# Side-chain replacements at a nanobody interface with YigI

This site on the medium/long-chain acyl-CoA thioesterase YigI poses a mixed chemical problem. A strand and its adjoining loop offer backbone hydrogen bonds, while nearby helices combine nonpolar and charged side chains. A binder must cover the nonpolar surface without leaving buried polar groups unpaired.

Target sequence: MFTIEEGRAVLQAQPFSRLLGTELTEVDADERAVTLQLDLRDELRQQHGFLHGGVIAYLADNALTFAGGLVLGPSVLTGSVNLDYLRPVSAGPVRARATVVEVAGRTAICAVQVSSADDVCAVAQGRVRLVG

Starting nanobody: QVQLVESGGGSVQAGGSLRLSCAASGSLSDAEFVAWFRQAPGKGREGVAVISGKTYYGDAVKGRFTISQDNAKNTLYLQMNSLKPEDTAMYYCAAAYSDSDYSASSGLLFKIYWGQGTQVTVSS

Predicted starting complex, target first:
């Protein structure tokens, strides 16, 4: 199980997460949940001024991977991400809260809600597996 | 395998200072992160200070503790000033490395190595 400080160190070691300014704001061992957060800035917007869907996808992907890592350990791969976009996002902060749905052997199925101002703007589910 | 050995722990009165050292058998400059953690009796292990591109401190130690890394000596340090009885704990050095046996577009893929710890005791 990661502490929040371990998770922050792992997150900060990711060059793309540093570029985007992503923060780990919650690790909840009892709920088996993690929350990643980022702020909008112009470089993250698509051509109509909303947060780029690729950034939403990154946030969901990374959040579910951290949730899987929380229960499986730090040597994990992400096997799938299925994402549904629900609403555009014009303002931050944007939060992705990932929870572990189920663990089977070396695999965790995780779900994510991505939100802005308590409005859910995307949902995802993914598969994380322990390697090694 | 990386071996980490802490030193510099001991007993000190409140308000005092200690400097912890962590000698590593593997390159600390190649680590994804290096850190000091602590565990007080009956409590969980908590992060004290971390270098992972950027430096982080736990709220309880911010402004009093300083983490630093000397790559020439392959040593991690924790300077602890203005010590309080609440700082009494076993202090552990940690280093995490990329798990290079695997390649993927998405994943965490790291291994964490821990030292055996050094006791710090702060009396009031």
């Amino acid at each position: 199980m990661f502490t929040i400080e371990e998770g922050r160190a792992v997150l900060q070691a990711q060059p793309f997460s540093r570029l985007l300014g992503t923060e780990l704001t919650e690790v909840d061992a009892d709920e088996r949940a993690v929350t990643l957060q980022l702020d909008l800035r112009d470089e993250l917007r698509q051509q109509h001024g909303f947060l780029h869907g690729g950034v939403i996808a990154y946030l969901a992907d990374n959040a579910l991977t951290f949730a899987g890592g929380l229960v499986l350990g730090p040597s994990v791969l992400t096997g799938s991400v299925n994402l549904d976009y629900l609403r555009p996002v014009s303002a931050g902060p944007v939060r992705a809260r990932a929870t572990v749905v189920e663990v089977a052997g070396r695999t965790a199925i995780c779900a994510v809600q991505v939100s802005s101002a308590d409005d859910v703007c995307a949902v995802a589910q993914g598969r994380v597996r322990l390697v090694g | 395998q990386v071996q980490l050995v802490e030193s510099g722990g001991g007993s000190v009165q409140a308000g005092g200072s200690l400097r912890l050292s962590c000698a590593a058998s593997g390159s600390l400059s190649d680590a994804e992160f290096v850190a000091w953690f602590r565990q007080a009796p009956g409590k969980g292990r908590e992060g004290v200070a971390v270098i992972s591109g950027k430096t982080y401190y736990g709220d309880a130690v911010k402004g009093r503790f300083t983490i630093s890394q000397d790559n020439a000596k392959n040593t991690l340090y924790l300077q602890m000033n203005s010590l309080k009885p609440e700082d009494t704990a076993m202090y552990y050095c940690a280093a995490a490395y990329s798990d290079s046996d695997y390649s993927a577009s998405s994943g965490l893929l790291f291994k964490i190595y821990w030292g055996q710890g050094t006791q710090v005791t702060v009396s009031s």

All structures are predicted, and each effect comes from comparing computed interfaces, not from measurement. Numbering is sequential along each chain, and replacements are always in the binder. Each variant is compared with the baseline, the best design so far.

## CDR3 and neighbouring loop positions

E32L+F110T is predicted to stabilize the complex and becomes the baseline. In CDR3, T110 gives up the phenyl ring's contact with target V10, but keeps its packing and backbone hydrogen bond with target P74. New backbone bonds join binder T110 and L109 to target S75 and V76, respectively. CDR1 position 32 only grazes target A13 before and after. Better backbone pairing may explain the gain, though neither replacement is tested alone.

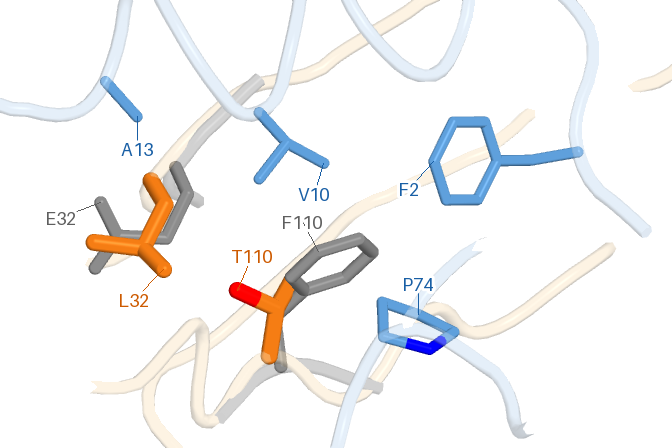
E32L+F110T near target V10, A13 and P74, with old side chains gray, new ones orange and target residues blue. Throughout, dashed lines are the polar contacts of just the one model drawn; the text goes by what most predictions agree on, which may be fewer bonds.

Further stabilization is predicted for G53S+L109F, which is carried forward. In CDR2, S53 rests against target R18, which glycine scarcely reaches. F109 keeps the contact with target L77 and the backbone bond to V76, but loses packing on V76 and the bond to P74. Elsewhere, binder T110 reaches target V10, while binder S52 and Y102 each lose a hydrogen bond. Improved packing may outweigh these losses.

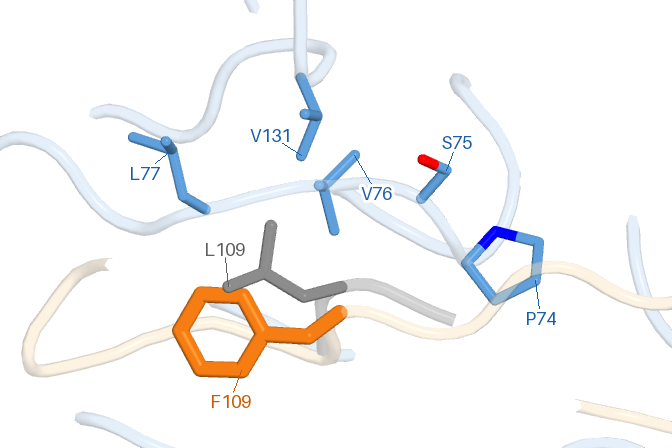
L109F beside target P74, V76 and L77.

Y102G+F109R is predicted to destabilize the complex severely and is dropped. In the baseline, the two rings lie against target V131 and L77, respectively; the variant cannot be placed reliably. Removing one ring and putting a charge beside leucine could each be costly.

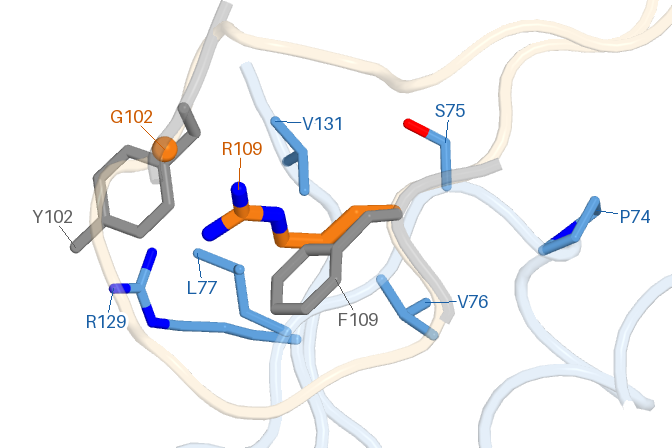
Y102G+F109R with target V76, L77 and V131.

Y102G+S103R yields a predicted stabilization and is retained. G102 loses tyrosine's contact with target V131, and position 103 has no lasting contact as either residue, so the contacts do not explain the gain. Since Y102G is tolerated here, F109R is the likelier cause of the preceding loss.

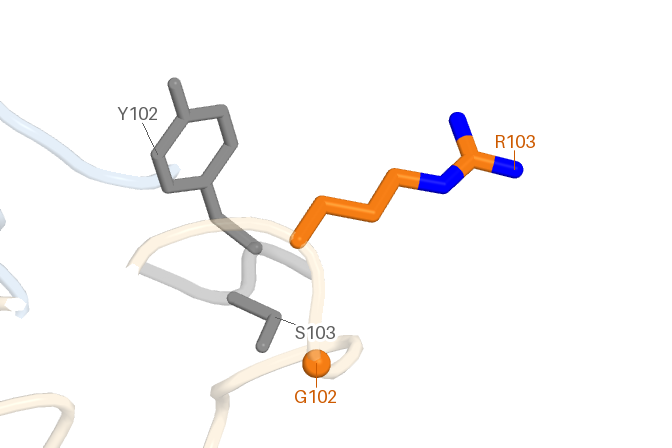
Y102G+S103R, with the old binder laid onto the new pose and no target residue close enough to draw.

## The nonpolar patch and strand edge

For S52H+L108R, the prediction is strong destabilization, and the baseline stands. S52 only brushes target Q12, but L108 nestles among target V10, T65, F66, P74 and V76 and pairs with the V76 backbone. The variant has no dependable binding geometry. Burying arginine's charge in this largely nonpolar patch is a plausible cause, although histidine may contribute.

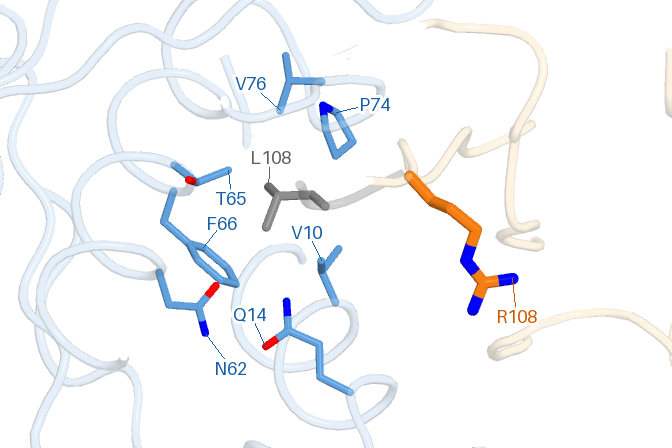
L108R laid onto the earlier design's pose, among target V10, T65, F66, P74 and V76.

F109L+T110G is also predicted to destabilize the complex greatly and is discarded. The baseline residues bond to the target backbone from P74 to V76 and touch target V10, P74 and L77; the variant's placement is uncertain. Earlier designs accommodate L109, so suspicion falls on glycine, whose flexibility could loosen the paired segment.

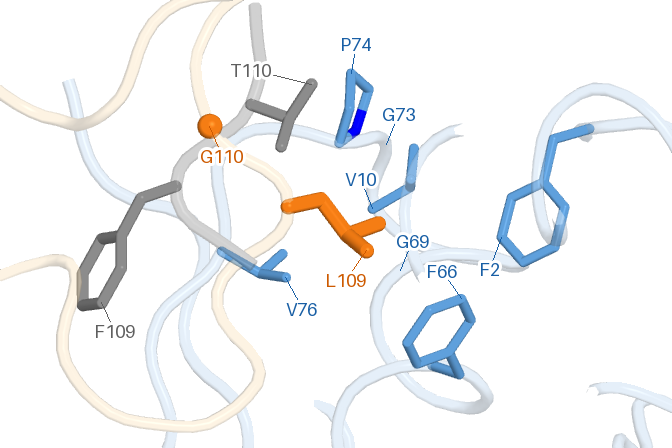
F109L+T110G near target V10, P74 and V76.

A large predicted destabilization rules out F33Y+I112L. Binder F33 normally lies on target A9 and V10, and binder I112 on target P74, but no reliable arrangement emerges for the variant. Either an added hydroxyl against nonpolar surface or altered branching beside the proline could be responsible.

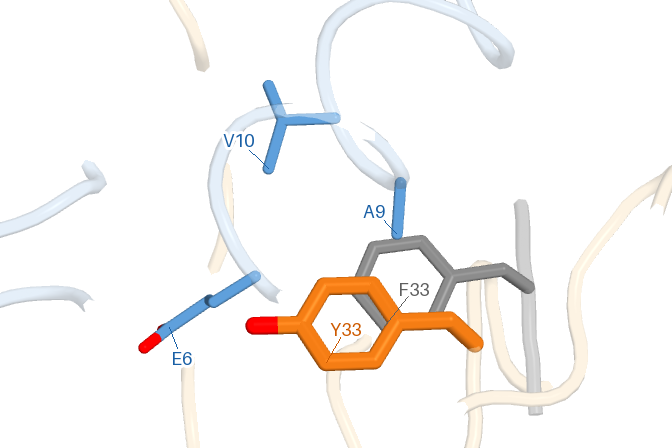
F33Y beside target E6, A9 and V10.

L108I+F109V sharply destabilizes the modelled complex and is not kept. The binder's position becomes uncertain, so the former contacts with the nonpolar patch and target L77 cannot be traced. Both new side chains branch close to the backbone, which may hinder their fit where the loop pairs with target V76.

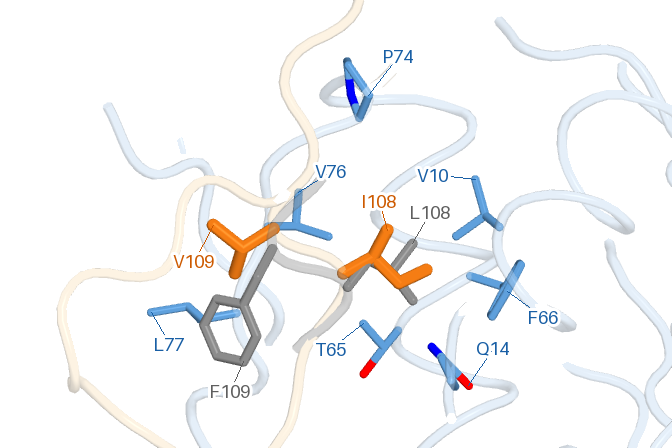
L108I+F109V with target V10, F66, V76 and L77.

S53Q+F109V is predicted to destabilize the complex, leaving the baseline in place. Q53 still meets target R18. V109 bonds to the backbone of target P74 as well as V76, but no longer reaches L77, suggesting that side-chain reach matters here. This milder outcome with V109 also suggests that L108I contributes to the preceding loss.

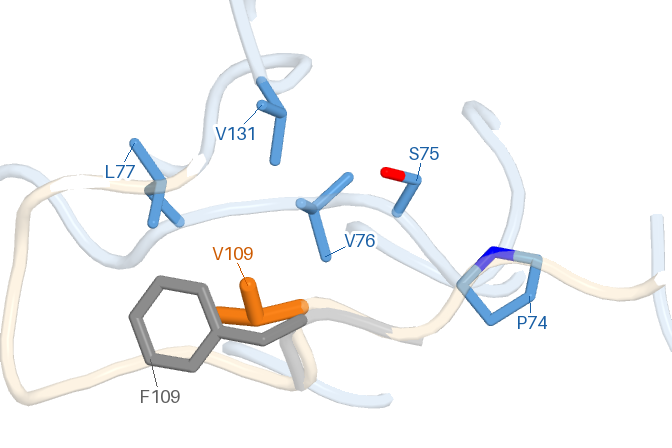
F109V beside target P74, V76 and L77.

## The N-terminal helix of YigI

Y56W+D101S is predicted to stabilize the complex and becomes the baseline. In CDR2, Y56 touches and hydrogen-bonds to target Q12, whereas W56 lies against target E5. S101 lightly touches target V131, where D101 has no persistent contact. The broader ring may cover the helix better, and removing a negative charge may also help.

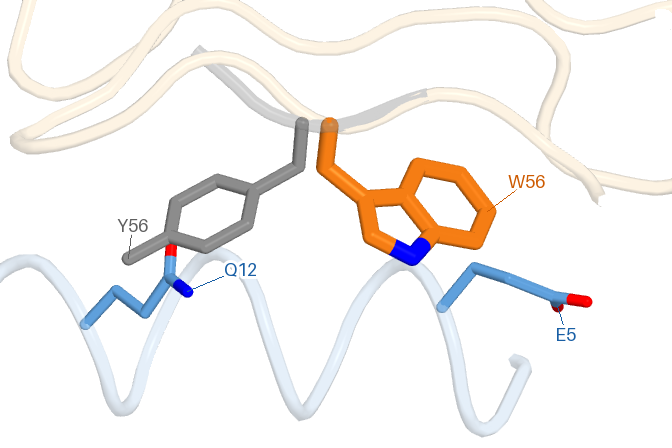
Y56W with target E5 and Q12.

With L32F+S52A, the computed complex is strongly destabilized, and the pair is rejected. F32 keeps leucine's contact with target A13, while position 52 trades a marginal contact with target Q12 for one with A9. Larger changes occur elsewhere: binder F33 moves from target V10 to E6, binder F37 leaves target E5, and binder R45 loses its salt bridge to target E6. The replacements may shift how the binder sits on the helix.

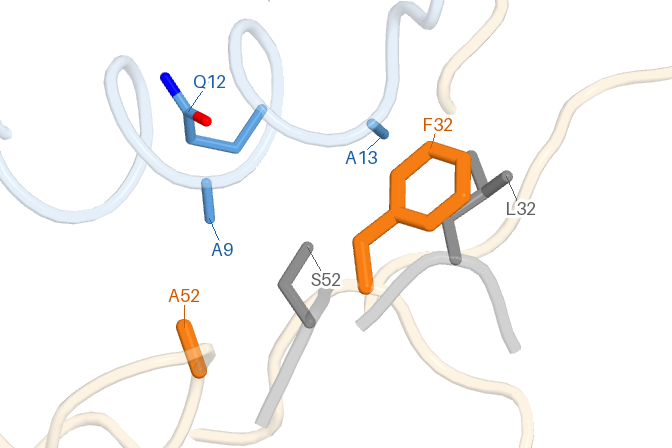
L32F+S52A near target A9, Q12 and A13.

S52T+S98K leaves predicted stability essentially unchanged and is not adopted. T52 packs against target A9 and Q12, where serine only skims Q12, and position 98 stays without a steady partner. The extra packing brings no evident net benefit.

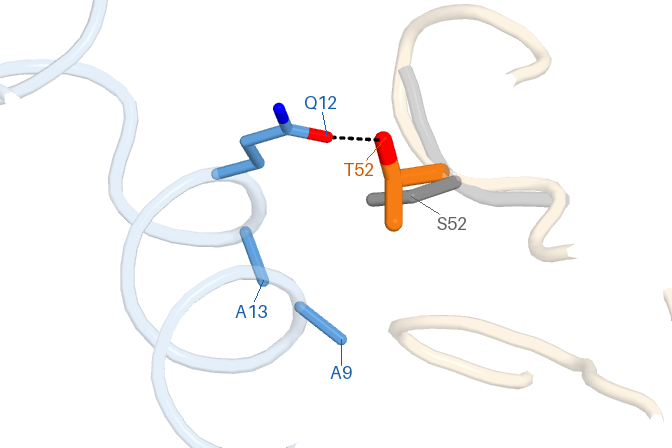
S52T beside target A9, Q12 and A13.

## The middle of CDR3 and its surroundings

G102W+S106F is predicted to destabilize the complex heavily and is set aside. In the baseline, G102 is barely within reach of target V131, while S106 hydrogen-bonds to target D61 and T78 and also pairs with the T78 backbone. The variant gives no trustworthy pose. Phenylalanine cannot supply serine's hydroxyl bonds, and either large ring could crowd the interface.

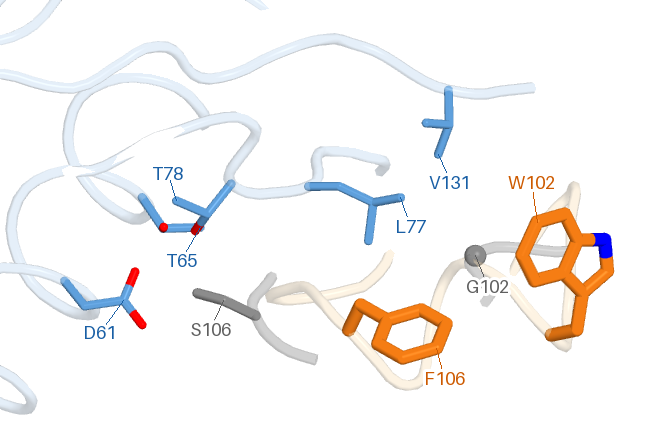
G102W+S106F with target D61, T78 and V131.

Severe destabilization is likewise predicted for A104S+L108A, so the baseline holds. A104 originally touches target L77 and L108 fills the nonpolar patch; the new contacts cannot be assigned with confidence. Alanine at 108 probably leaves a cavity, while serine at 104 adds polarity beside a leucine.

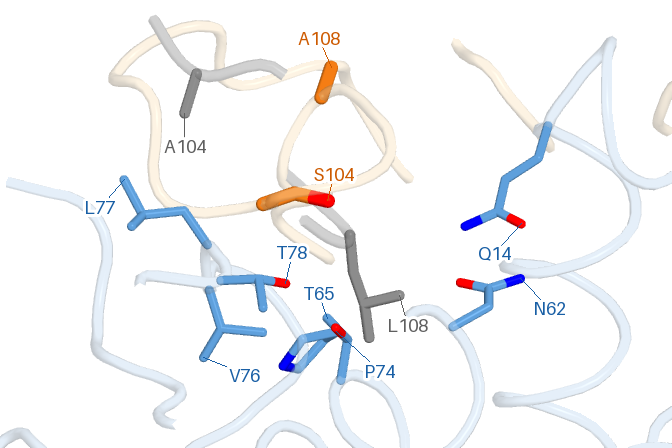
A104S+L108A laid onto the earlier design's pose, near target T65, P74, V76 and L77.

F33Y+L108M greatly destabilizes the predicted complex and is not retained. Y33 still contacts target A9 and V10, and M108 preserves leucine's contacts while adding target F2. These contacts do not explain the loss. Hydroxyl burial or methionine's flexibility might, but the two effects are not separated.

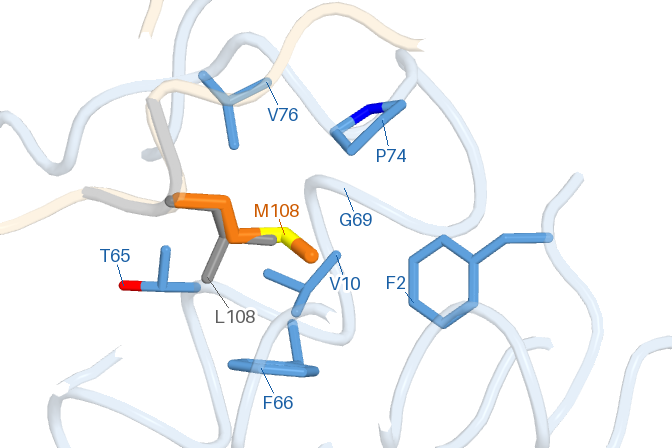
L108M among target F2, V10, T65, F66, P74 and V76.

## The whole interface

The best design carries E32L+G53S+Y56W+D101S+Y102G+S103R+L109F+F110T. Its interface is modelled with confidence, and together these replacements are predicted to stabilize the complex greatly relative to the start.

Final nanobody: QVQLVESGGGSVQAGGSLRLSCAASGSLSDALFVAWFRQAPGKGREGVAVISSKTWYGDAVKGRFTISQDNAKNTLYLQMNSLKPEDTAMYYCAAAYSDSSGRASSGLFTKIYWGQGTQVTVSS

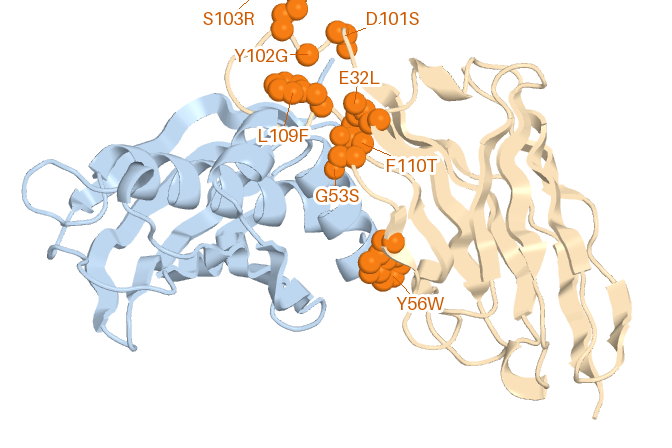
The final complex, with the target pale blue, the binder pale orange and side chains that differ from the start as orange spheres.

The predictions favor a CDR3 that pairs its backbone with target P74, S75, V76 and T78. Along this segment, they favor a small hydrogen-bonding serine at binder position 106, leucine at 108 in the nonpolar patch, a hydrophobic residue at 109 long enough to reach target L77, and threonine at 110. Against the target's N-terminal region, the preferred binder combines L32, F33, S53 and W56 with framework packing from F37 and W114 and a salt bridge from R45 to target E6.

Because replacements come in pairs, individual preferences remain inferences. The predictions argue against charge or branching near the backbone at binder positions 108 and 109, shortening at 108, glycine at 110 and bulk at 106. They also disfavor the combinations containing F33Y or L32F.